Side chains at the interface of a nanobody and Ixodes regucalcin

The target is the putative calcium-binding protein regucalcin/SMP30 from Ixodes, possibly a single domain of it: MKVEQAGARRNALGEGPHWDYRSSTLLYVDATTGDIMRFDPLAKTETDVIHLDGEIGNLIPYAEDNRKLMVCMNNGVYKLDLDTGEQTLLAEMFGPDPPLRSRINDGKCDAMGRLWAGNRQVFIDFKTTPGYESLGLPDGMTTDVNDKIWMACFGSGSIIQVDPETAKILNTIKFPTKFTTSCCFGGNNYDVLYVTSASIFSDSPQPADGLLYQVTELGTRGKAAFEFAG

The starting binder is a 117-residue nanobody: EVQLVESGGGLVQTGGSLRLSCTASGSNLRLYSIGWYRQVPGTQYELVAGIFLVVRKEYEDSVKGRFTISRDNAKNTLYLQMNSLKPEDTGMYYCAGLVPSDFETSWGQGTQVTVSS

Folding the sequences together gives this model.
């Protein structure tokens, strides 16, 4: 497995990575600065950067038009037009939750470092489960074609591959930053793992913090991400 | 040290609504990983809803679509809006979380929610 810096942009809190197969680009956010980026892996730079005044938790492109996004921001869900910048409130903080991607369906974690994963609800307590004690906190996750969970371990600077039926750690990938936050599969064959990171959680941020990383030579691949039907 | 104080519990009929509040003192709640937990006596605490690492929201399956978690950074307060309440939602609700930079955990004293038939 080969870990590389994908782009040069340093984020306060990189989050919400989503591969857009229609343009072969990665969407992701800086959750705390309110920036939405479209990263082009060939150019190794962001081709779009759009600023919103708020904290962004998630984004999903519309199935009919990848220039329109569903964006979870602050206490609301918005439709955003990337060409015009127009924002339309779809739901407020006390409304129904928006549909979310496989991460929500495949596992849940909490502030206590506990994880419920898999169809059988395997319980993992990062503080007490053997092999997890030094991994920090579970954060963003995705699944591969074999239904194994790939999960950011915030604080240890790692991504782990986990068997959700047994809680066995199958692989560990280390990064130059401790603050890995989320990941998704991308590339034309879904064989690249894109990994977001944060710089806001350190009193002395290092140059490696907050960068977007890519991992190749995985020996596996992911699945196409879900899109918002409207 | 952070202190968490819950409020907003009470008695409500099936189908009713409550809004729980958790106010933090001693630190900025924005950077916390924090959530609402509930306990039926003799059981483990279960996560009801949480906001982790600033923006990541998680919900227990049985409350999805009925409960909404939110945070007001200006008031340093976490909320749980509880709609369409059911008798099985009855329990002691705790605000709990940690500061990710040092992994120190804090728990409130709890607020009782009772849903009558």
């Amino acid at each position: 497995m080969k870990v590389e810096q994908a782009g040069a942009r340093r984020n306060a809190l990189g989050e919400g990575p989503h591969w857009d197969y229609r343009s072969s680009t990665l969407l992701y956010v800086d959750a705390t600065t309110g920036d939405i980026m479209r990263f082009d892996p060939l150019a190794k730079t962001e081709t779009d950067v759009i600023h919103l005044d708020g904290e962004i938790g998630n984004l999903i492109p519309y199935a009919e038009d990848n220039r329109k996004l569903m964006v979870c921001m602050n206490n609301g869900v918005y439709k955003l037009d990337l060409d015009t910048g127009e924002q339309t409130l779809l739901a407020e903080m006390f409304g129904p939750d928006p549909p979310l991607r496989s991460r929500i369906n495949d596992g849940k974690c909490d502030a206590m470092g506990r994880l419920w994963a898999g169809n059988r609800q395997v319980f993992i307590d990062f503080k007490t489960t053997p092999g997890y004690e030094s991994l920090g906190l579970p954060d963003g996750m995705t699944t591969d074609v074999n239904d194994k969970i790939w999960m950011a371990c915030f604080g240890s600077g790692s991504i782990i591959q986990v068997d959700p039926e047994t809680a066995k750690i199958l692989n560990t990938i280390k990064f130059p930053t401790k603050f890995t936050t989320s990941c998704c599969f991308g590339g034309n064959n879904y064989d690249v793992l894109y990994v977001t990171s944060a710089s806001i959680f350190s009193d002395s941020p290092q140059p490696a913090d907050g960068l977007l990383y890519q991992v190749t030579e995985l020996g596996t691949r992911g699945k196409a991400a879900f899109e918002f039907a409207g | 040290e952070v202190q968490l104080v819950e409020s907003g519990g009470g008695l409500v009929q099936t189908g009713g609504s409550l809004r729980l509040s958790c106010t933090a003192s001693g630190s900025n709640l924005r950077l916390y990983s924090i959530g609402w937990y509930r306990q039926v006596p003799g059981t483990q605490y279960e996560l009801v809803a949480g906001i982790f690492l600033v923006v990541r929201k998680e919900y227990e399956d049985s409350v999805k679509g009925r409960f909404t978690i939110s945070r007001d950074n200006a008031k340093n307060t976490l909320y749980l809006q509880m709609n369409s309440l059911k008798p099985e939602d009855t329990g002691m609700y705790y605000c709990a979380g940690l500061v990710p930079s040092d992994f120190e955990t804090s728990w409130g004293q709890g607020t009782q929610v009772t849903v009558s038939s």

The target site combines hydrophobic residues (L13, L137, F154, I200, F201) with acidic ones (E15, E55, D139). At the start, binder L53, L98, P100 and F103 cover much of the hydrophobic surface, while binder R30 and R71 pair with target E55, and binder R56 with target D139. All structures and changes in binding described here are computed predictions, with no measurement to confirm them. Each variant mutates the baseline, meaning the best binder so far.

1. Q: What follows from V to L at position 54 and E to D at position 58? A: The variant ranks worse, and the baseline stays. In CDR2, L54 keeps valine's contacts with target L13, T32 and F201 and adds I200, while binder D58 forms a salt bridge to target K108. However, the binder shifts and its R30 loses the salt bridge to target E55, which may outweigh the local additions.

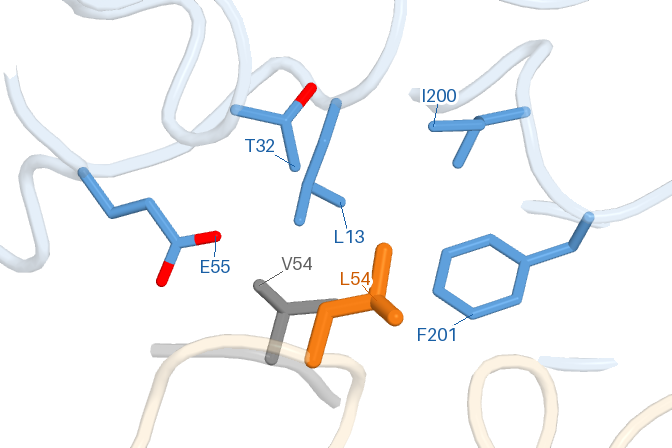
V to L at position 54 beside target L13, T32, I200 and F201, with the old side chain gray, the new one orange and target residues blue. Each close-up shows one of several predicted models, with close polar atoms joined by dashes; the text follows the consensus of the predictions, so the two can differ.

2. Q: How does the binder fare with S to R at position 33 and F to I at position 103? A: Predicted affinity falls sharply, and neither mutation is kept. In the baseline, S33 of CDR1 rests against target A111, and F103 of CDR3 against target G136 and L137. The variant cannot be placed reliably, so crowding by the long arginine is only a guess.

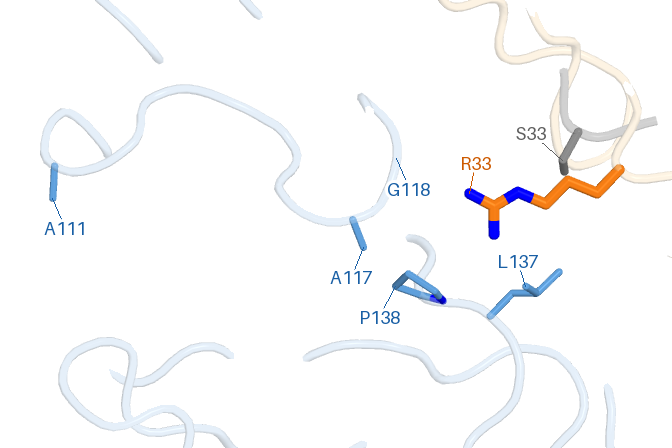
S to R at position 33, with target A111, L137 and P138.

3. Q: What about F to R at position 52 with K to Y at position 57? A: This ranks better and becomes the baseline. In CDR2, R52 retains phenylalanine's contacts with target C109 and A111 and adds a hydrogen bond to the target P138 backbone, which phenylalanine's ring cannot make. Binder position 57 only grazes target N74 and N75, before and after. Arginine looks the likelier contributor, though the mutations are not separated.

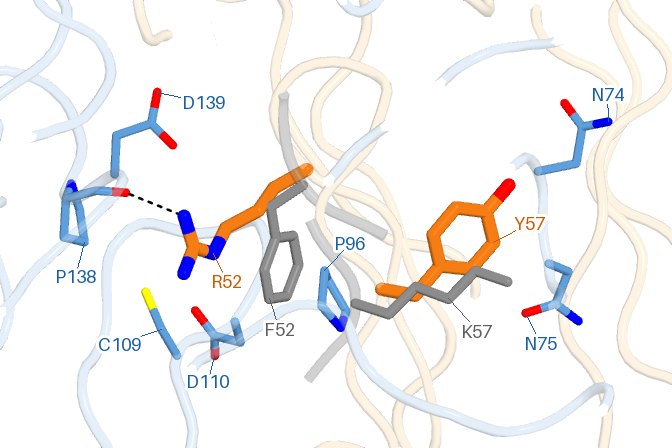
F to R at position 52 and K to Y at position 57, with target N74, N75, C109 and P138.

4. Q: What is the effect of L to G at position 98 and E to D at position 104? A: The predicted loss is large, so both are dropped. In CDR3, L98 lies against target L137, and glycine has no side chain to replace it. Binder E104 has only a marginal contact with target K127, and aspartate holds none steadily. The missing hydrophobic contact is a plausible cause.

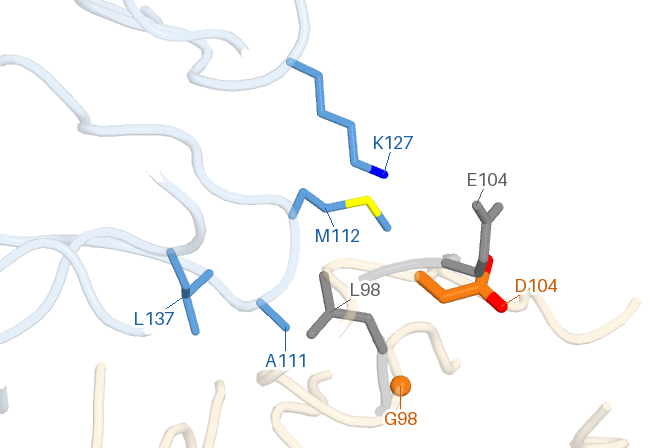
L to G at position 98 and E to D at position 104, with target M112, K127 and L137.

5. Q: Where does V to Y at position 54 with Y to Q at position 57 rank? A: Far worse, leaving the baseline in place. Binder V54 sits against target L13 and T32, whereas binder Y57 is peripheral. Tyrosine may be too bulky for valine's place, but there is no dependable model of the complex to show it.

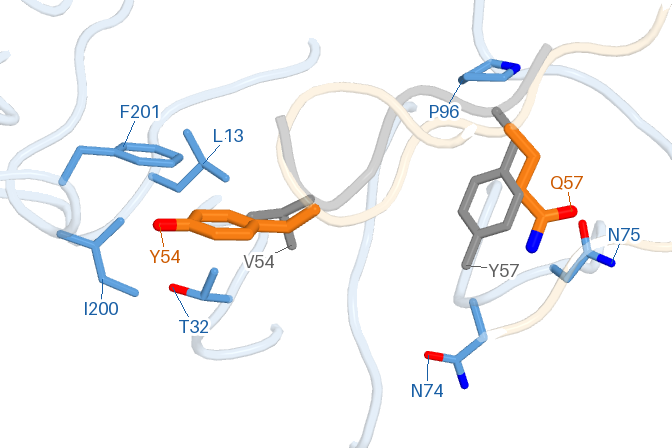
V to Y at position 54 and Y to Q at position 57, laid onto the earlier design's pose near target L13, T32, N74 and N75.

6. Q: What comes of R to H at position 30 and Y to R at position 59? A: Predicted affinity falls, and the variant is set aside. R30 in CDR1 makes a salt bridge to target E55 and a hydrogen bond to the target T32 backbone. The shorter, mostly neutral histidine makes neither, meeting target I200 and F201 as the binder moves. Binder position 59 loses only faint contacts, so the loss of R30 probably matters more.

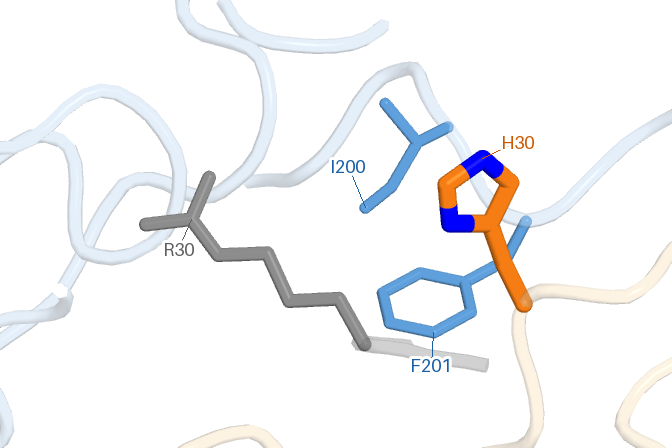
R to H at position 30 near target I200 and F201, with the old binder laid onto the new pose.

7. Q: How do S to G at position 33 and R to K at position 52 compare with the baseline? A: Together they rank worse and are not kept. Glycine nearly loses touch with target A111. Lysine preserves the charge but bonds to the backbone of target C109 instead of P138, and binder R30 loses its links to target T32 and E55. Charge alone may not replace arginine's geometry, although glycine could share the blame.

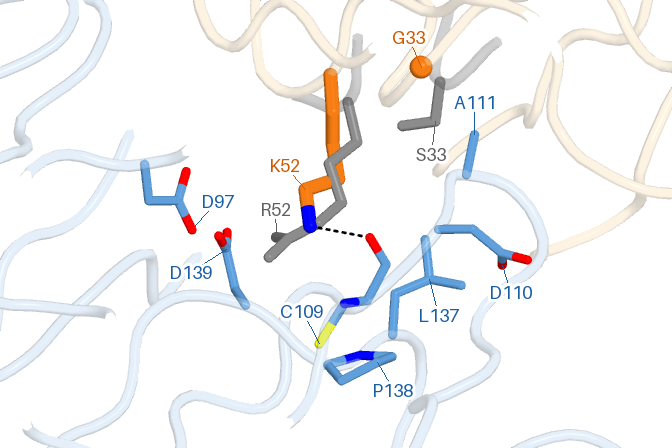
R to K at position 52 and S to G at position 33, with target C109, A111 and P138.

8. Q: What does L to F at position 53 do? A: Predicted affinity rises, making this the baseline. In CDR2, F53 keeps leucine's contacts with target D139, F154 and F201 and also reaches L137. Binder S101 gains a hydrogen bond to the target F201 backbone, while binder L98 leaves target L137. The gain belongs to this one mutation, probably because the broad ring fills the aromatic patch more fully.

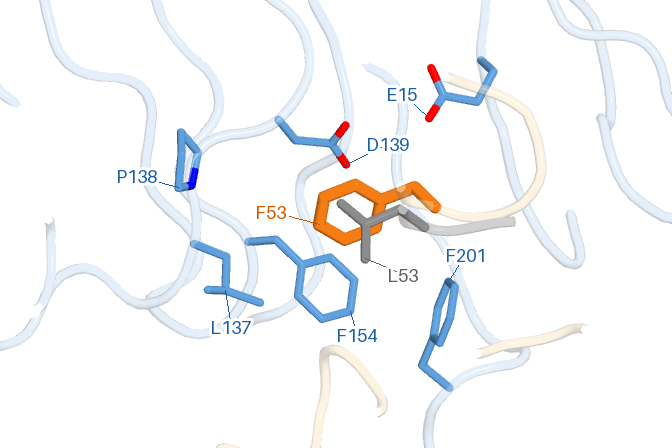
L to F at position 53, with target L137, D139, F154 and F201.

9. Q: What happens with R to F at position 52 and P to V at position 100? A: The variant ranks far worse and is discarded. Binder F52 still meets target C109, D110 and A111 but gives up the hydrogen bond to P138. In CDR3, P100 lies against target F154 and F201, whereas valine finds no lasting contact. Either loss could contribute.

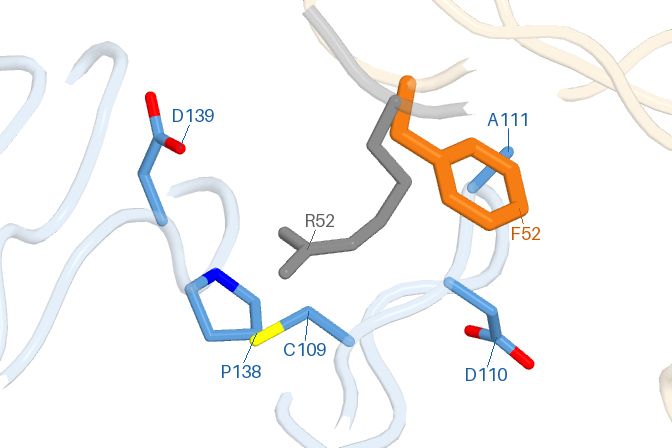
R to F at position 52, with target C109, D110, A111 and P138.

10. Q: What results from F to G at position 53 and Y to S at position 59? A: A large predicted loss, so the baseline holds. Glycine abandons the ring's contacts with target L137, D139, F154 and F201, merely brushing L13, and the binder repositions. Since binder Y59 hardly engages target K108, removal of the F53 ring is the likelier cause.

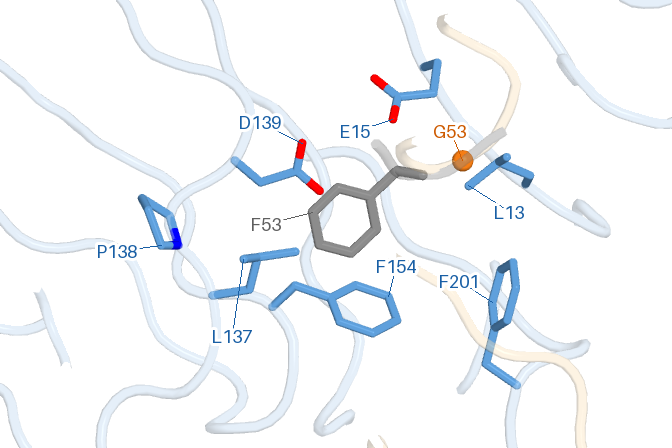
F to G at position 53, with target L13, L137, F154 and F201.

11. Q: How does V to I at position 54 fare? A: It ranks about the same, and valine stays. Isoleucine keeps target L13 and T32 and trades E55 for I200 and F201, while binder R30 loses its hydrogen bond to target T32. These changes may cancel out. Like valine, isoleucine branches close to the backbone, which could explain why it is tolerated.

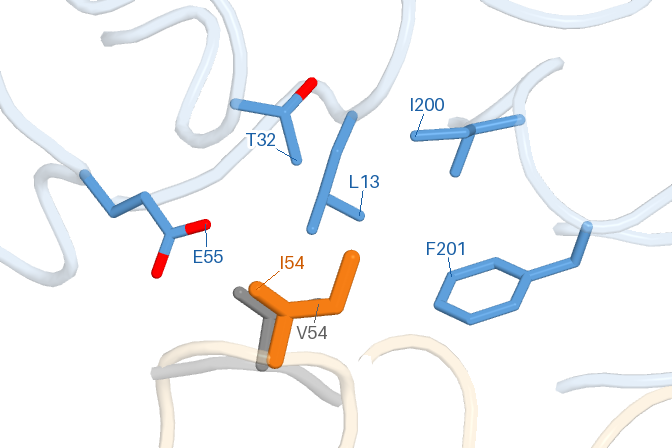
V to I at position 54, with target L13, T32, E55, I200 and F201.

12. Q: What about V to M at position 54 with Y to F at position 59? A: Predicted affinity falls steeply, and neither is adopted. Binder V54 contacts target L13, T32 and E55, while binder Y59 only skims target K108. The variant has no trustworthy placement to compare. Alongside the leucine, tyrosine and isoleucine variants, it suggests that position 54 prefers a compact, beta-branched side chain, though each losing variant carries a second mutation.

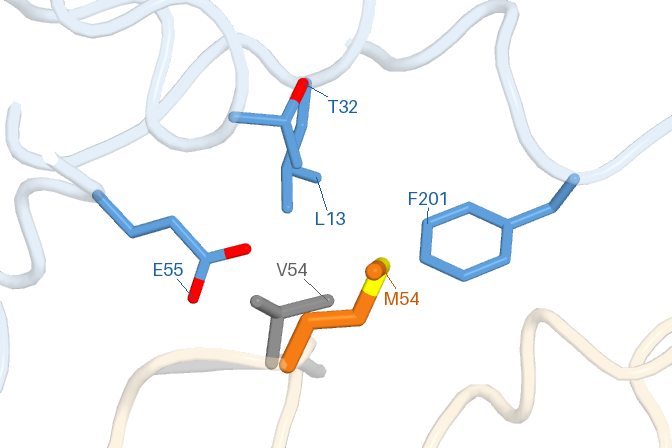
V to M at position 54, with target L13, T32, E55 and F201.

13. Q: What is the effect of P to F at position 100? A: The variant ranks far worse, so proline remains. Phenylalanine touches the same target residues, F154 and F201, but binder L31 loses target I200 and F201, and binder R30 loses its hydrogen bond to target T32. Proline's compact, rigid ring may shape CDR3 so that neighbouring contacts can form, a role valine would not fill either.

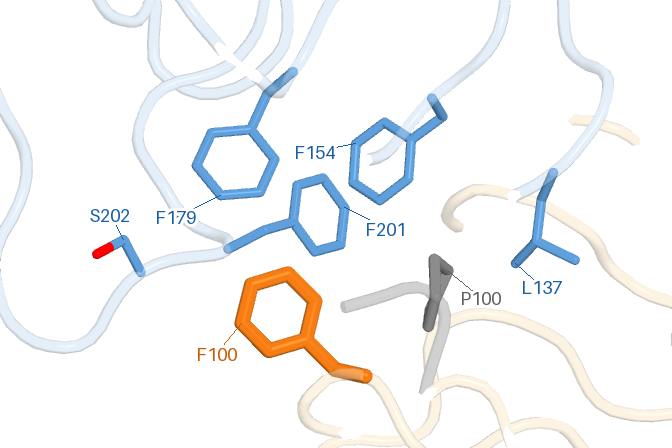
P to F at position 100, with target L137, F154 and F201.

14. Q: What follows from S to T at position 33 and E to D at position 58? A: Predicted affinity is essentially unchanged, and the baseline stays. Threonine meets target A111 as serine does. Binder position 58 exchanges contact with target K108 for a hydrogen bond to the target C109 backbone, while binder R52 loses target A111. These conservative mutations seem to rearrange contacts without net benefit.

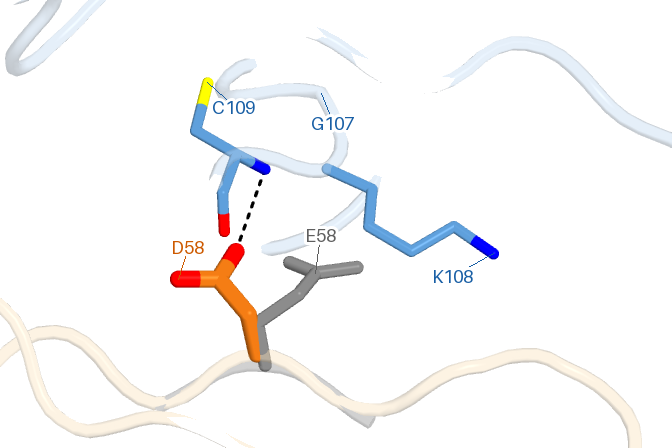
E to D at position 58, with target G107, K108 and C109.

15. Q: Where does S to G at position 33 with Y to R at position 57 rank? A: Far worse, and both are dropped. Binder R57 gains hydrogen bonds to target N75 and the N74 backbone, but glycine again withdraws from target A111. Binder R30 loses its bond to target T32, and binder L31 parts from target I200 and F201. Both G33 variants shed CDR1 contacts, hinting that glycine loosens this loop.

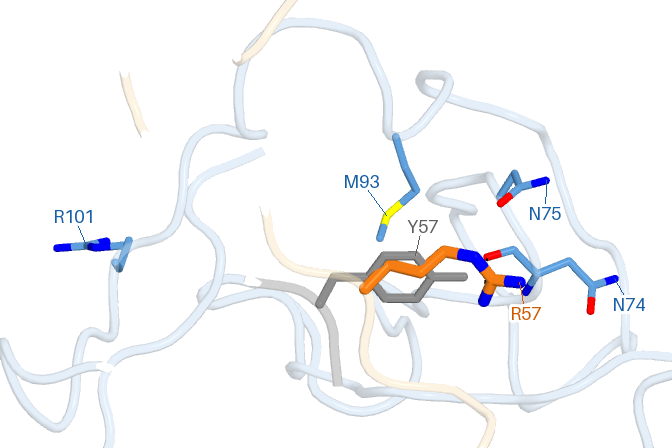
Y to R at position 57, with target N74, N75, M93 and R101.

16. Q: What comes of S to N at position 33 and F to L at position 103? A: A predicted gain, and both enter the baseline. Binder N33 leaves target A111 and just brushes L137, while binder L103 keeps target L137 but not G136. Elsewhere, binder P100 gains contact with target L137, and binder T105 bonds to target K127. CDR3 may settle better, but the mutated residues' own contacts do not explain the gain, and neither can be credited alone.

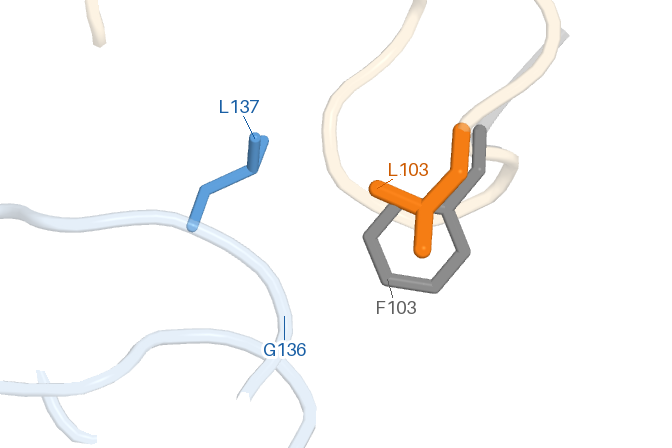
F to L at position 103, with target G136 and L137.

Variant 16 is the best design overall. It carries N33, R52, F53, Y57 and L103, ranks far better than the start and has a confidently predicted interface. Its sequence is: EVQLVESGGGLVQTGGSLRLSCTASGSNLRLYNIGWYRQVPGTQYELVAGIRFVVRYEYEDSVKGRFTISRDNAKNTLYLQMNSLKPEDTGMYYCAGLVPSDLETSWGQGTQVTVSS

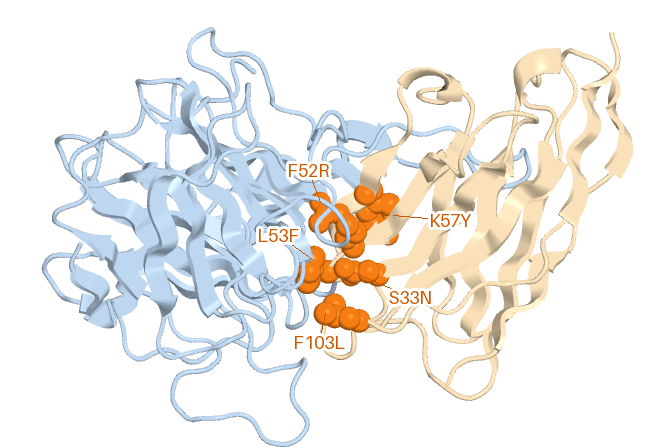
The whole final complex, with the target pale blue, the binder pale orange and side chains that differ from the start as orange spheres.

The predictions favor a binder that covers target L137, F154 and F201 with well-fitted hydrophobic side chains. The clearest evidence is for phenylalanine at binder position 53 and proline at 100, each tested by a single mutation. Binder L31 and L103 extend that cover. Binder position 54 suits valine or isoleucine against target L13 and T32, and binder V55 lies against target A31, I56 and G57.

Around this core, the predictions favor arginines facing acids and backbone groups. Binder R30 and R71 pair with target E55, binder R56 pairs with target E15 and D139, and binder R52 bonds to the target P138 backbone. The roles of binder V55, R56 and R71 rest on modelled contacts alone. Position 33 accepts a small polar side chain, with asparagine favored in combination with binder L103.

The predictions argue against phenylalanine at binder position 100 and, on the evidence of paired mutations, against glycine at 33, 53 or 98, arginine at 33, and leucine, methionine or tyrosine at 54. They also disfavor gaining peripheral contacts at the cost of the hydrophobic core or the salt bridge between binder R30 and target E55.